# Mutating a nanobody against a Marinilabiliaceae response regulator

The target is a response regulator from Marinilabiliaceae.

Target sequence: MTVHIISEDQVFITIIHRLLINRFGKVKYTKSRSFNEVKLMSENSVYDVILLDKFIAGTAPFELLSFLRNKKNILTPIFYFTINELDEVRALEVGANKVIIKPFVPSDLMDEVQLLNSNA

Starting nanobody, numbered sequentially rather than by an antibody scheme: QVQLQESGGGSVQAGGSLTLSCAASGYTDSFSAMGWFRQAPGKENEGVAAIMLVNGFTTYADSVKGRFTISRDNAKDTVYLRMNSLKPEDTAIYYCASNVASLRSSKGFRYWGQGTQVTVSS

This is the structural model for those sequences.
Amino acid sequence: MTVHIISEDQVFITIIHRLLINRFGKVKYTKSRSFNEVKLMSENSVYDVILLDKFIAGTAPFELLSFLRNKKNILTPIFYFTINELDEVRALEVGANKVIIKPFVPSDLMDEVQLLNSNA
Amino acid sequence: QVQLQESGGGSVQAGGSLTLSCAASGYTDSFSAMGWFRQAPGKENEGVAAIMLVNGFTTYADSVKGRFTISRDNAKDTVYLRMNSLKPEDTAIYYCASNVASLRSSKGFRYWGQGTQVTVSS
Repeated sequence: MTVHIISEDQVFITIIHRLLINRFGKVKYTKSRSFNEVKLMSENSVYDVILLDKFIAGTAPFELLSFLRNKKNILTPIFYFTINELDEVRALEVGANKVIIKPFVPSDLMDEVQLLNSNA
Repeated sequence: QVQLQESGGGSVQAGGSLTLSCAASGYTDSFSAMGWFRQAPGKENEGVAAIMLVNGFTTYADSVKGRFTISRDNAKDTVYLRMNSLKPEDTAIYYCASNVASLRSSKGFRYWGQGTQVTVSS
């Protein structure tokens, strides 16, 4: 499993990484902590999922999500994390596949992630 | 494994229309995208359009935006590409793909079919 974690919050990144290792064991991940780091990522980098935290300094609401979908045409599943329930409708419209309201139930999140490659 | 079968290709005059169909068998995860890429003689693969299965979000290559429409049948694992205002440069083999991560990267395609020929004469 390959994961892209986009967040400025190192505690969030650490928690997510530990949850992924505990559930899946073998996980490769890339972290991006700013919009500029996302812009510099290779277009040949392919991930099973993007875990996108809303709060990236210097960005407008949903700007990074729109950039991934509309400028980069990235179709990788995006789980969008926010503390604001009002974001859900708009984030889905902009291109998120799932919106996770913080705080979240860790096992529920890992169950959603597990569905990404359940094809046989 | 996912199996993909394209249909609906053929020959048309410039300005004409065609609709391609792709039937998928096997499991597709609810978060994945399905889409189309094409290959013209002597050219690299070009992503054309994709649709996310969970929410219907669509994206298009700039070269086809406004002329092509991707859609799906919610009751079936079938994806359609309606192609209007066809041009000779749209001539290619069109491949249906599943688990599409990007229209801009050849590494973004996981499964694809055998292709269907579209020929547009001037």

All structures and effects on binding described here are computed predictions, not measurements.

## 1. p.Phe31Met, p.Phe57Arg and p.Leu103Ile

Q: How does the starting binder fare with p.Phe31Met in CDR1, p.Phe57Arg in CDR2 and p.Leu103Ile in CDR3?

A: The variant comes out behind in the prediction, so the starting design stays. Originally, binder Phe31 rests against target Pro77, Phe79 and Leu116, binder Phe57 lies against target Arg69, and binder Leu103 has no stable partner. The variant cannot be placed reliably on the target. A new arginine near target Arg69 might be repelled, but the three mutations cannot be judged separately.

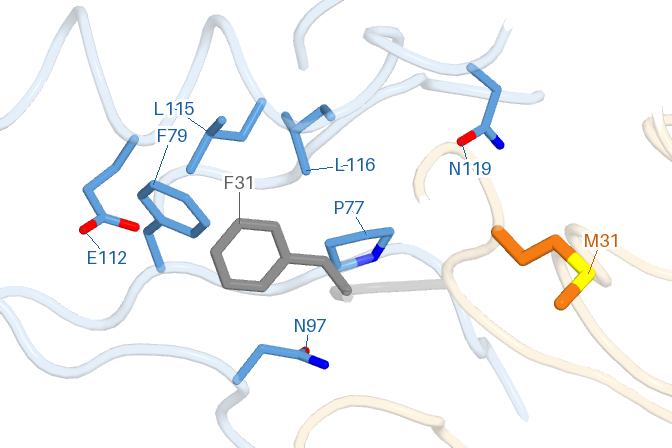
Close-up of p.Phe31Met overlaid on the earlier pose, with the old side chain gray, the new one orange, and target residues including Pro77, Phe79 and Leu116 blue. In every panel, a dashed line is a polar contact in that particular model; a bond that most other predictions lack is treated as absent in the text.

## 2. p.Gly108Ala

Q: What does adding a methyl group to CDR3 with p.Gly108Ala do?

A: It is predicted to be harmless but no improvement, and is not kept. Binder Gly108 only grazes target Val46, whereas alanine settles against it. This small hydrophobic contact apparently adds too little to matter.

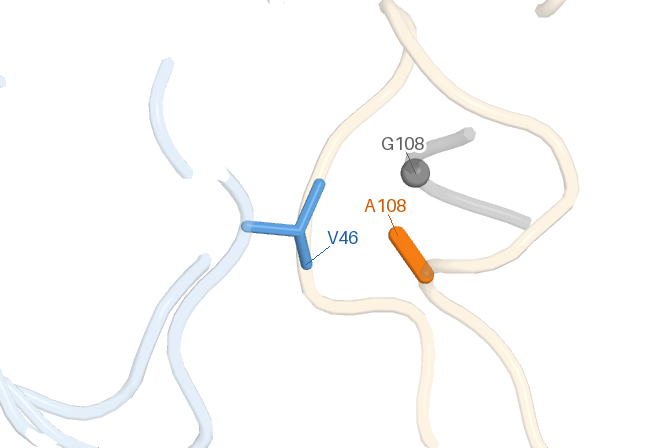
The mutation p.Gly108Ala beside target Val46.

## 3. p.Leu103Gln

Q: What follows when p.Leu103Gln puts a polar side chain into CDR3?

A: The predicted effect is strongly negative, and leucine stays. Binder Leu103 has no lasting contact with the target, yet with glutamine the complex has no dependable arrangement. The contacts do not explain this, although leucine may help to support the shape of its own loop.

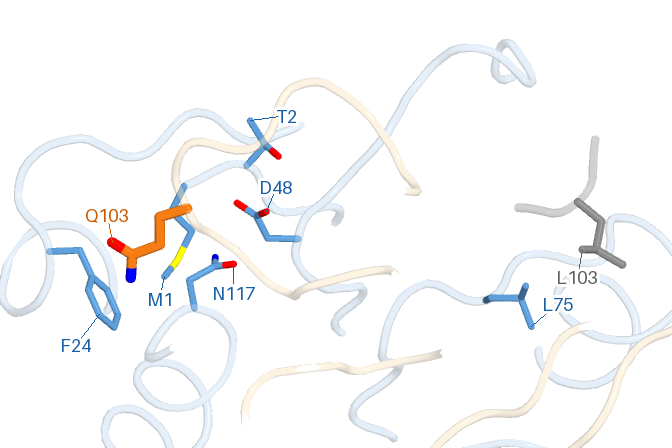
The mutation p.Leu103Gln overlaid on the earlier pose, with target residues including Phe24, Asp48 and Leu75.

## 4. p.Met52Leu

Q: How does exchanging one hydrophobic CDR2 residue for another, p.Met52Leu, turn out?

A: This variant comes out ahead in the prediction and becomes the best design so far. Binder Met52 touches target Arg69 and Leu75, while leucine keeps only Arg69. Nearby, binder Asn55 gains a hydrogen bond to the backbone of target Glu93. The shorter, branched side chain may let the loop sit more favorably.

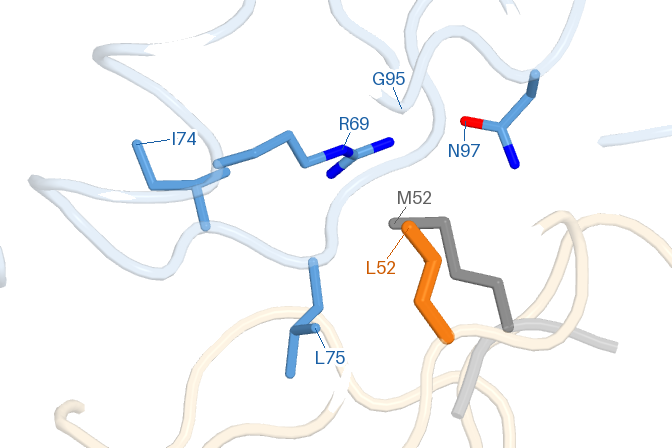
The mutation p.Met52Leu among target Arg69, Ile74, Leu75, Gly95 and Asn97.

## 5. p.Asp29Asn

Q: With Leu52 in the binder, what comes of removing a CDR1 charge through p.Asp29Asn?

A: The predicted effect is neutral, so aspartate is retained. Binder Asp29 has no regular partner here, while asparagine hydrogen-bonds to target Asn119 and the backbone of Leu116. Binder Ala50 and Phe57 pick up target Leu75 and Gly95, respectively, and binder Asn55 moves its hydrogen bond from the backbone of target Glu93 to that of Leu92. Extra contacts need not mean stronger predicted binding.

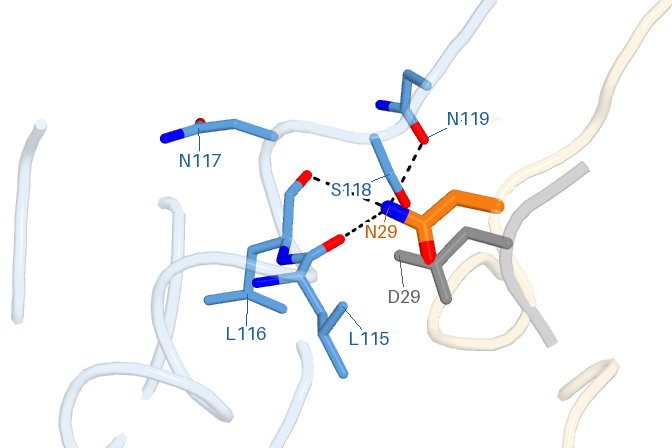
The mutation p.Asp29Asn beside the target stretch from Leu115 to Asn119.

## 6. p.Val100Leu, p.Arg110Leu and p.Tyr111Phe

Q: What happens when p.Val100Leu, p.Arg110Leu and p.Tyr111Phe make CDR3 more hydrophobic?

A: Together they are expected to hurt, and none is carried forward. Binder Leu100 meets target Leu75 more fully than valine does, but binder Leu110 gives up arginine's glancing contacts with target Asp48, Asn117 and Asn119. Binder Phe111 stays against target Asn119 without tyrosine's hydrogen bond. The binder also shifts, and its Thr59 leaves target Asn73. This polar target patch may prefer polar partners, though no single mutation can be blamed.

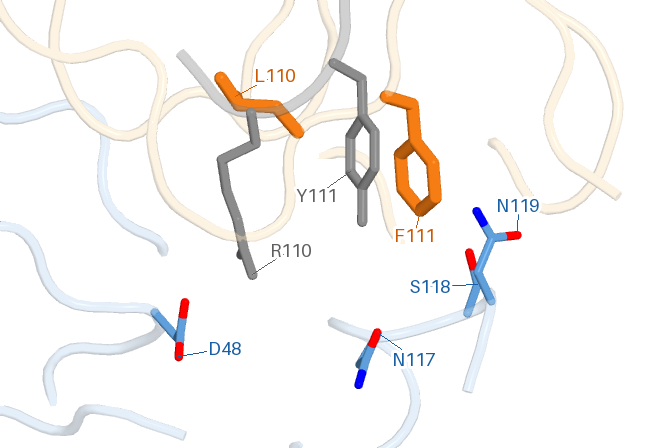
The mutations p.Tyr111Phe and p.Arg110Leu with target Asp48, Asn117, Ser118 and Asn119.

## 7. p.Asn55Leu

Q: How does CDR2 respond to p.Asn55Leu, which trades an amide for a hydrocarbon of similar size?

A: The variant falls far behind in the prediction and is dropped. Binder Asn55 hydrogen-bonds to the backbone of target Glu93, which a leucine side chain cannot do, and the variant finds no convincing position on the target. That polar link plausibly helps to locate CDR2.

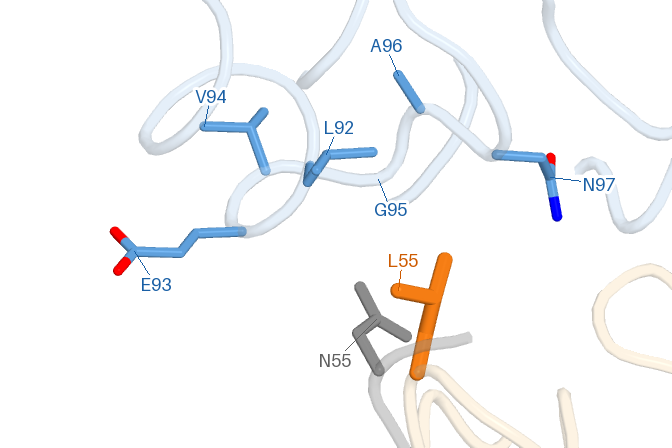
The mutation p.Asn55Leu beside the target stretch from Leu92 to Asn97.

## 8. p.Ser30Asp

Q: What is the effect of adding a negative charge to CDR1 with p.Ser30Asp?

A: It is predicted to be harmful, so serine remains. Neither residue at binder position 30 touches the target consistently, leaving the result unexplained by contacts. An acid directly beside binder Asp29 might disturb the loop.

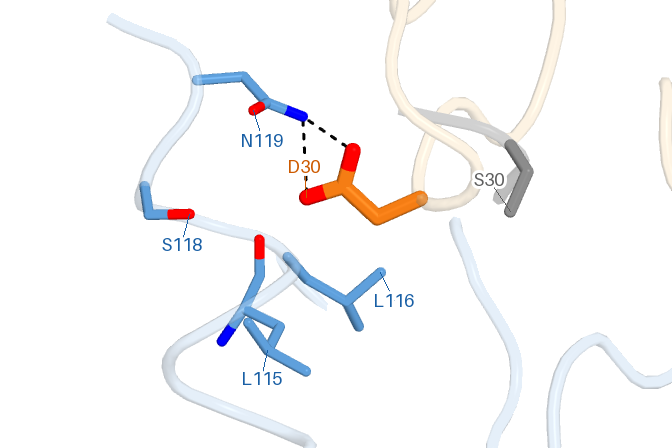
The mutation p.Ser30Asp with target Leu115, Leu116, Ser118 and Asn119.

## 9. p.Gly108Gln

Q: How does a long polar side chain in CDR3, introduced by p.Gly108Gln, compare with glycine?

A: It is expected to hurt badly, and glycine is kept. Binder Gly108 lightly brushes target Val46, and with glutamine no reliable complex emerges. Since alanine is tolerated in the starting design, the site may have room for a methyl group but not for something this large and polar.

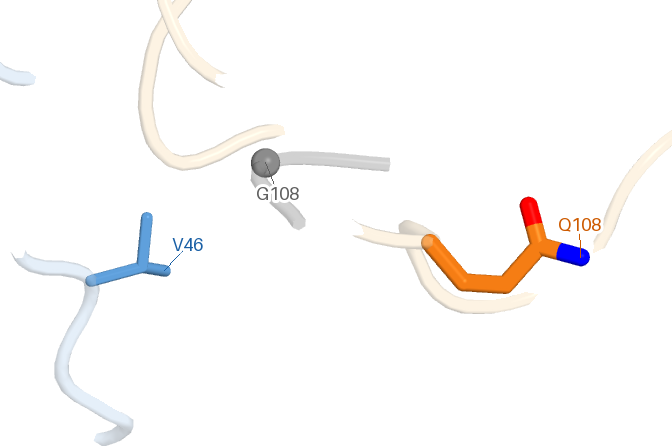
The mutation p.Gly108Gln overlaid on the earlier pose, next to target Val46.

## 10. p.Phe31Tyr, p.Thr59Tyr and p.Asn99Arg

Q: What results from combining p.Phe31Tyr in CDR1, p.Thr59Tyr in CDR2 and p.Asn99Arg in CDR3?

A: The predicted effect is positive, and all three join Leu52 in the best design so far. Binder Tyr31 keeps phenylalanine's contacts with target Lys98 and Leu116, adds Pro77, Phe79, Asn97 and Leu115, and hydrogen-bonds to Glu112. Binder Tyr59, like threonine, lies against target Asn73 and Leu75, but also hydrogen-bonds to the backbone of Arg69.

Where binder Asn99 only skims target Asn119, arginine rests on target Leu116 and hydrogen-bonds to its backbone. Binder Phe57 meanwhile loses target Arg69. Longer side chains with polar tips may be reaching backbone groups that were out of range, but the gain belongs to the set as a whole.

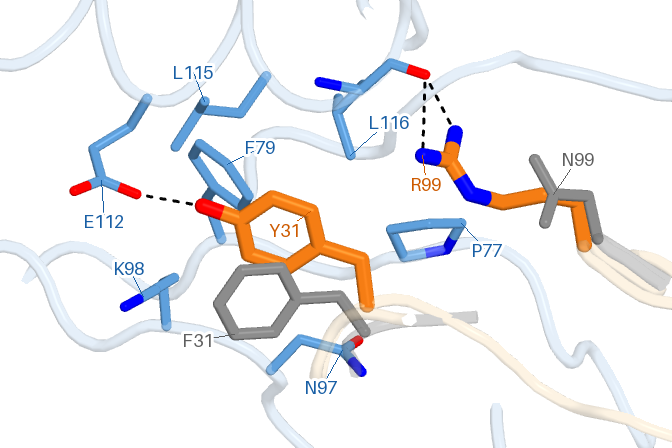
The mutations p.Phe31Tyr and p.Asn99Arg with target residues including Pro77, Lys98, Glu112 and Leu116.

## 11. p.Tyr31His

Q: What happens when p.Tyr31His gives that CDR1 position a smaller ring?

A: The mutation is predicted to be helpful and is carried forward. Binder His31 holds no persistent target contact, giving up tyrosine's broad packing and its hydrogen bond to target Glu112. Binder Ser30 also loses a backbone hydrogen bond to target Asn97.

In exchange, binder Asp29 forms a salt bridge with target Lys98, binder Ser32 hydrogen-bonds to target Asn97, and binder Leu52 reaches target Gly95. The smaller ring seems to let its neighbors engage better, so a residue's own contacts can be a poor guide to its value.

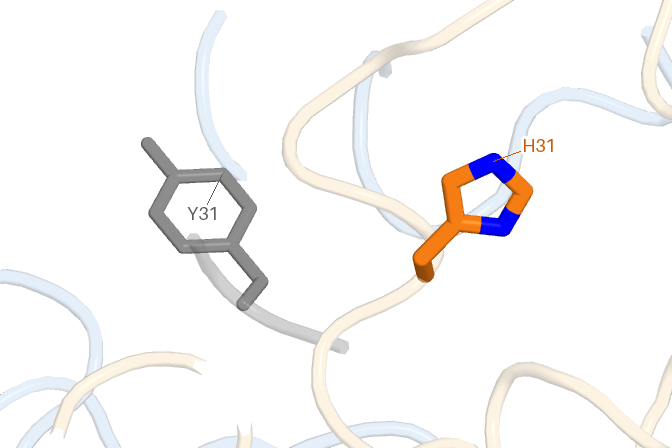
The mutation p.Tyr31His, with the old binder overlaid on the new pose and no target residue near enough to draw.

## 12. p.Tyr111Leu

Q: How does the His31 binder fare when p.Tyr111Leu replaces an aromatic ring in CDR3?

A: It comes out behind in the prediction, and tyrosine stays. Binder Tyr111 now only brushes target Ser118 and Asn119. Leucine sits more firmly against Asn119, but binder Arg99 loses its hydrogen bond to the backbone of target Asp48. Tyrosine may help to organize CDR3, which would also fit the setback in variant 6, where it is one of the residues replaced.

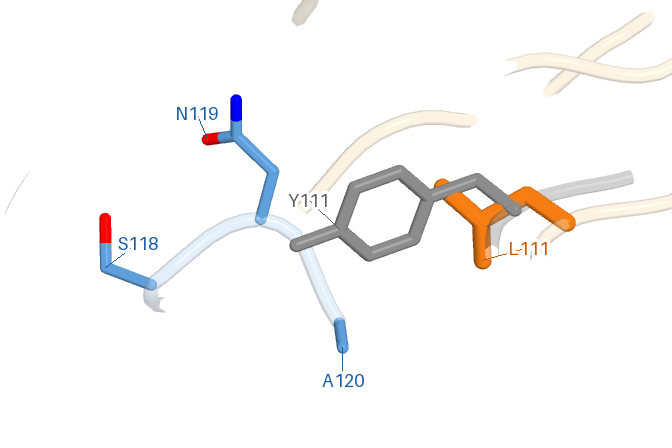
The mutation p.Tyr111Leu with target Ser118, Asn119 and Ala120.

## 13. p.Ser32Gln

Q: What does lengthening a polar CDR1 side chain with p.Ser32Gln do?

A: The predicted effect is large and negative, so the mutation is discarded. Binder Ser32 hydrogen-bonds to target Asn97. Glutamine can form such bonds too, but this variant's placement is uncertain. Its longer side chain probably fails to fit the spacing that suits serine.

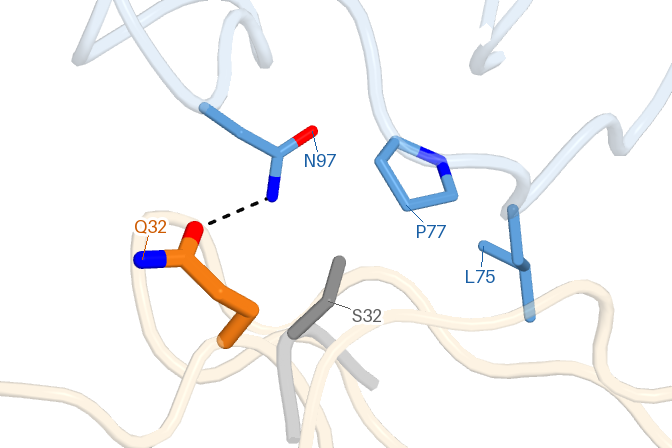
The mutation p.Ser32Gln with target Leu75, Pro77 and Asn97.

## 14. p.Ser32Asp

Q: What about p.Ser32Asp, whose side chain is charged and shorter than glutamine?

A: This variant lands far behind the best design so far in the prediction, and serine is again retained. Binder Asp32 makes only faint contact with target Asn97, without the hydrogen bond. The binder also loses the Asp29 salt bridge to target Lys98, the Leu52 contact with target Gly95, and the Arg99 bond to the backbone of target Asp48. Both replacements suggest that this spot suits a small, neutral hydroxyl.

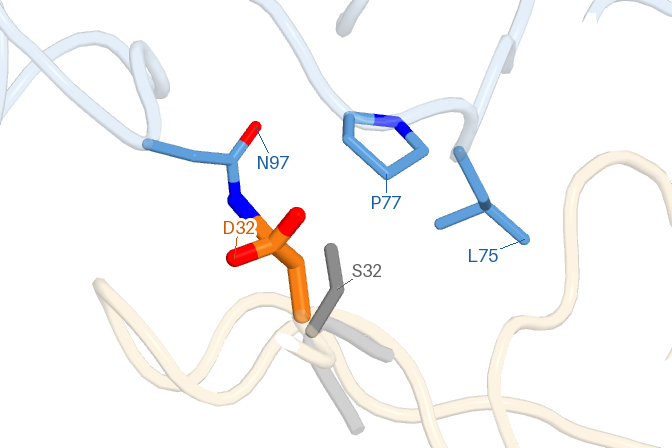
The mutation p.Ser32Asp with target Leu75, Pro77 and Asn97.

## 15. p.Leu52Asp

Q: How does an acidic residue in CDR2, from p.Leu52Asp, affect the design?

A: It is predicted to be very harmful, and leucine stays. Binder Leu52 nestles against target Arg69 and Gly95. Aspartate could in principle pair with the arginine, yet the variant yields no trustworthy binding arrangement. As both methionine and leucine fit here, the site probably calls for nonpolar packing and penalizes a partly buried charge.

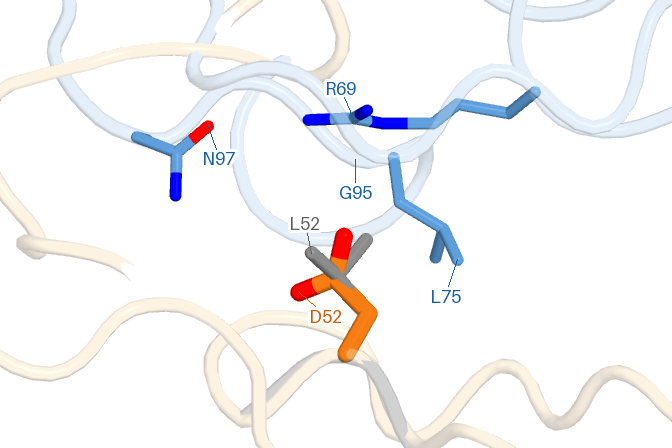
The mutation p.Leu52Asp overlaid on the earlier pose, with target Arg69, Leu75, Gly95 and Asn97.

## What the predictions favor

The overall best is variant 11, which carries p.Tyr31His on top of the earlier gains. Its net changes are p.Phe31His, p.Met52Leu, p.Thr59Tyr and p.Asn99Arg. It comes out far ahead of the start in the prediction, with a confidently modelled interface.

Final sequence: QVQLQESGGGSVQAGGSLTLSCAASGYTDSHSAMGWFRQAPGKENEGVAAILLVNGFTYYADSVKGRFTISRDNAKDTVYLRMNSLKPEDTAIYYCASRVASLRSSKGFRYWGQGTQVTVSS

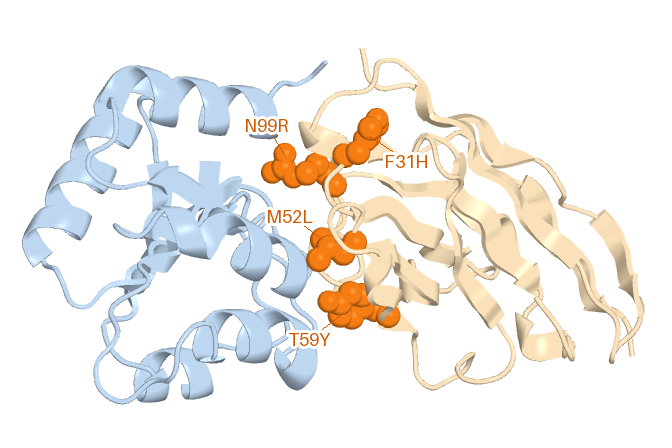
The whole final complex, with the target pale blue, the binder pale orange and the side chains that differ from the start as orange spheres.

The predictions favor a binder that covers target Leu75 and surrounds it with well-placed polar bonds. Binder Ala33 and Tyr59 lie against that leucine, and binder Ala101 pairs with it backbone to backbone.

In CDR1, they favor a small hydroxyl at 32 for target Asn97 and histidine over tyrosine at 31, with Asp29 meeting target Lys98. In CDR2, they favor leucine at 52 against target Arg69 and Gly95, with Asn55 and Tyr59 hydrogen-bonding to the target backbone at Glu93 and Arg69. CDR3 supplies long, basic side chains: Arg99 reaches the target backbone at Asp48 and Leu116, while binder Arg104 and Arg110 form salt bridges with target Glu43 and Asp48, respectively.

In the binder, the predictions disfavor aspartate at 30, 32 or 52, glutamine at 32, 103 or 108, and leucine at 55 or 111. They also argue against treating positions such as 30 and 103 as free to change merely because they lack a steady partner on the target.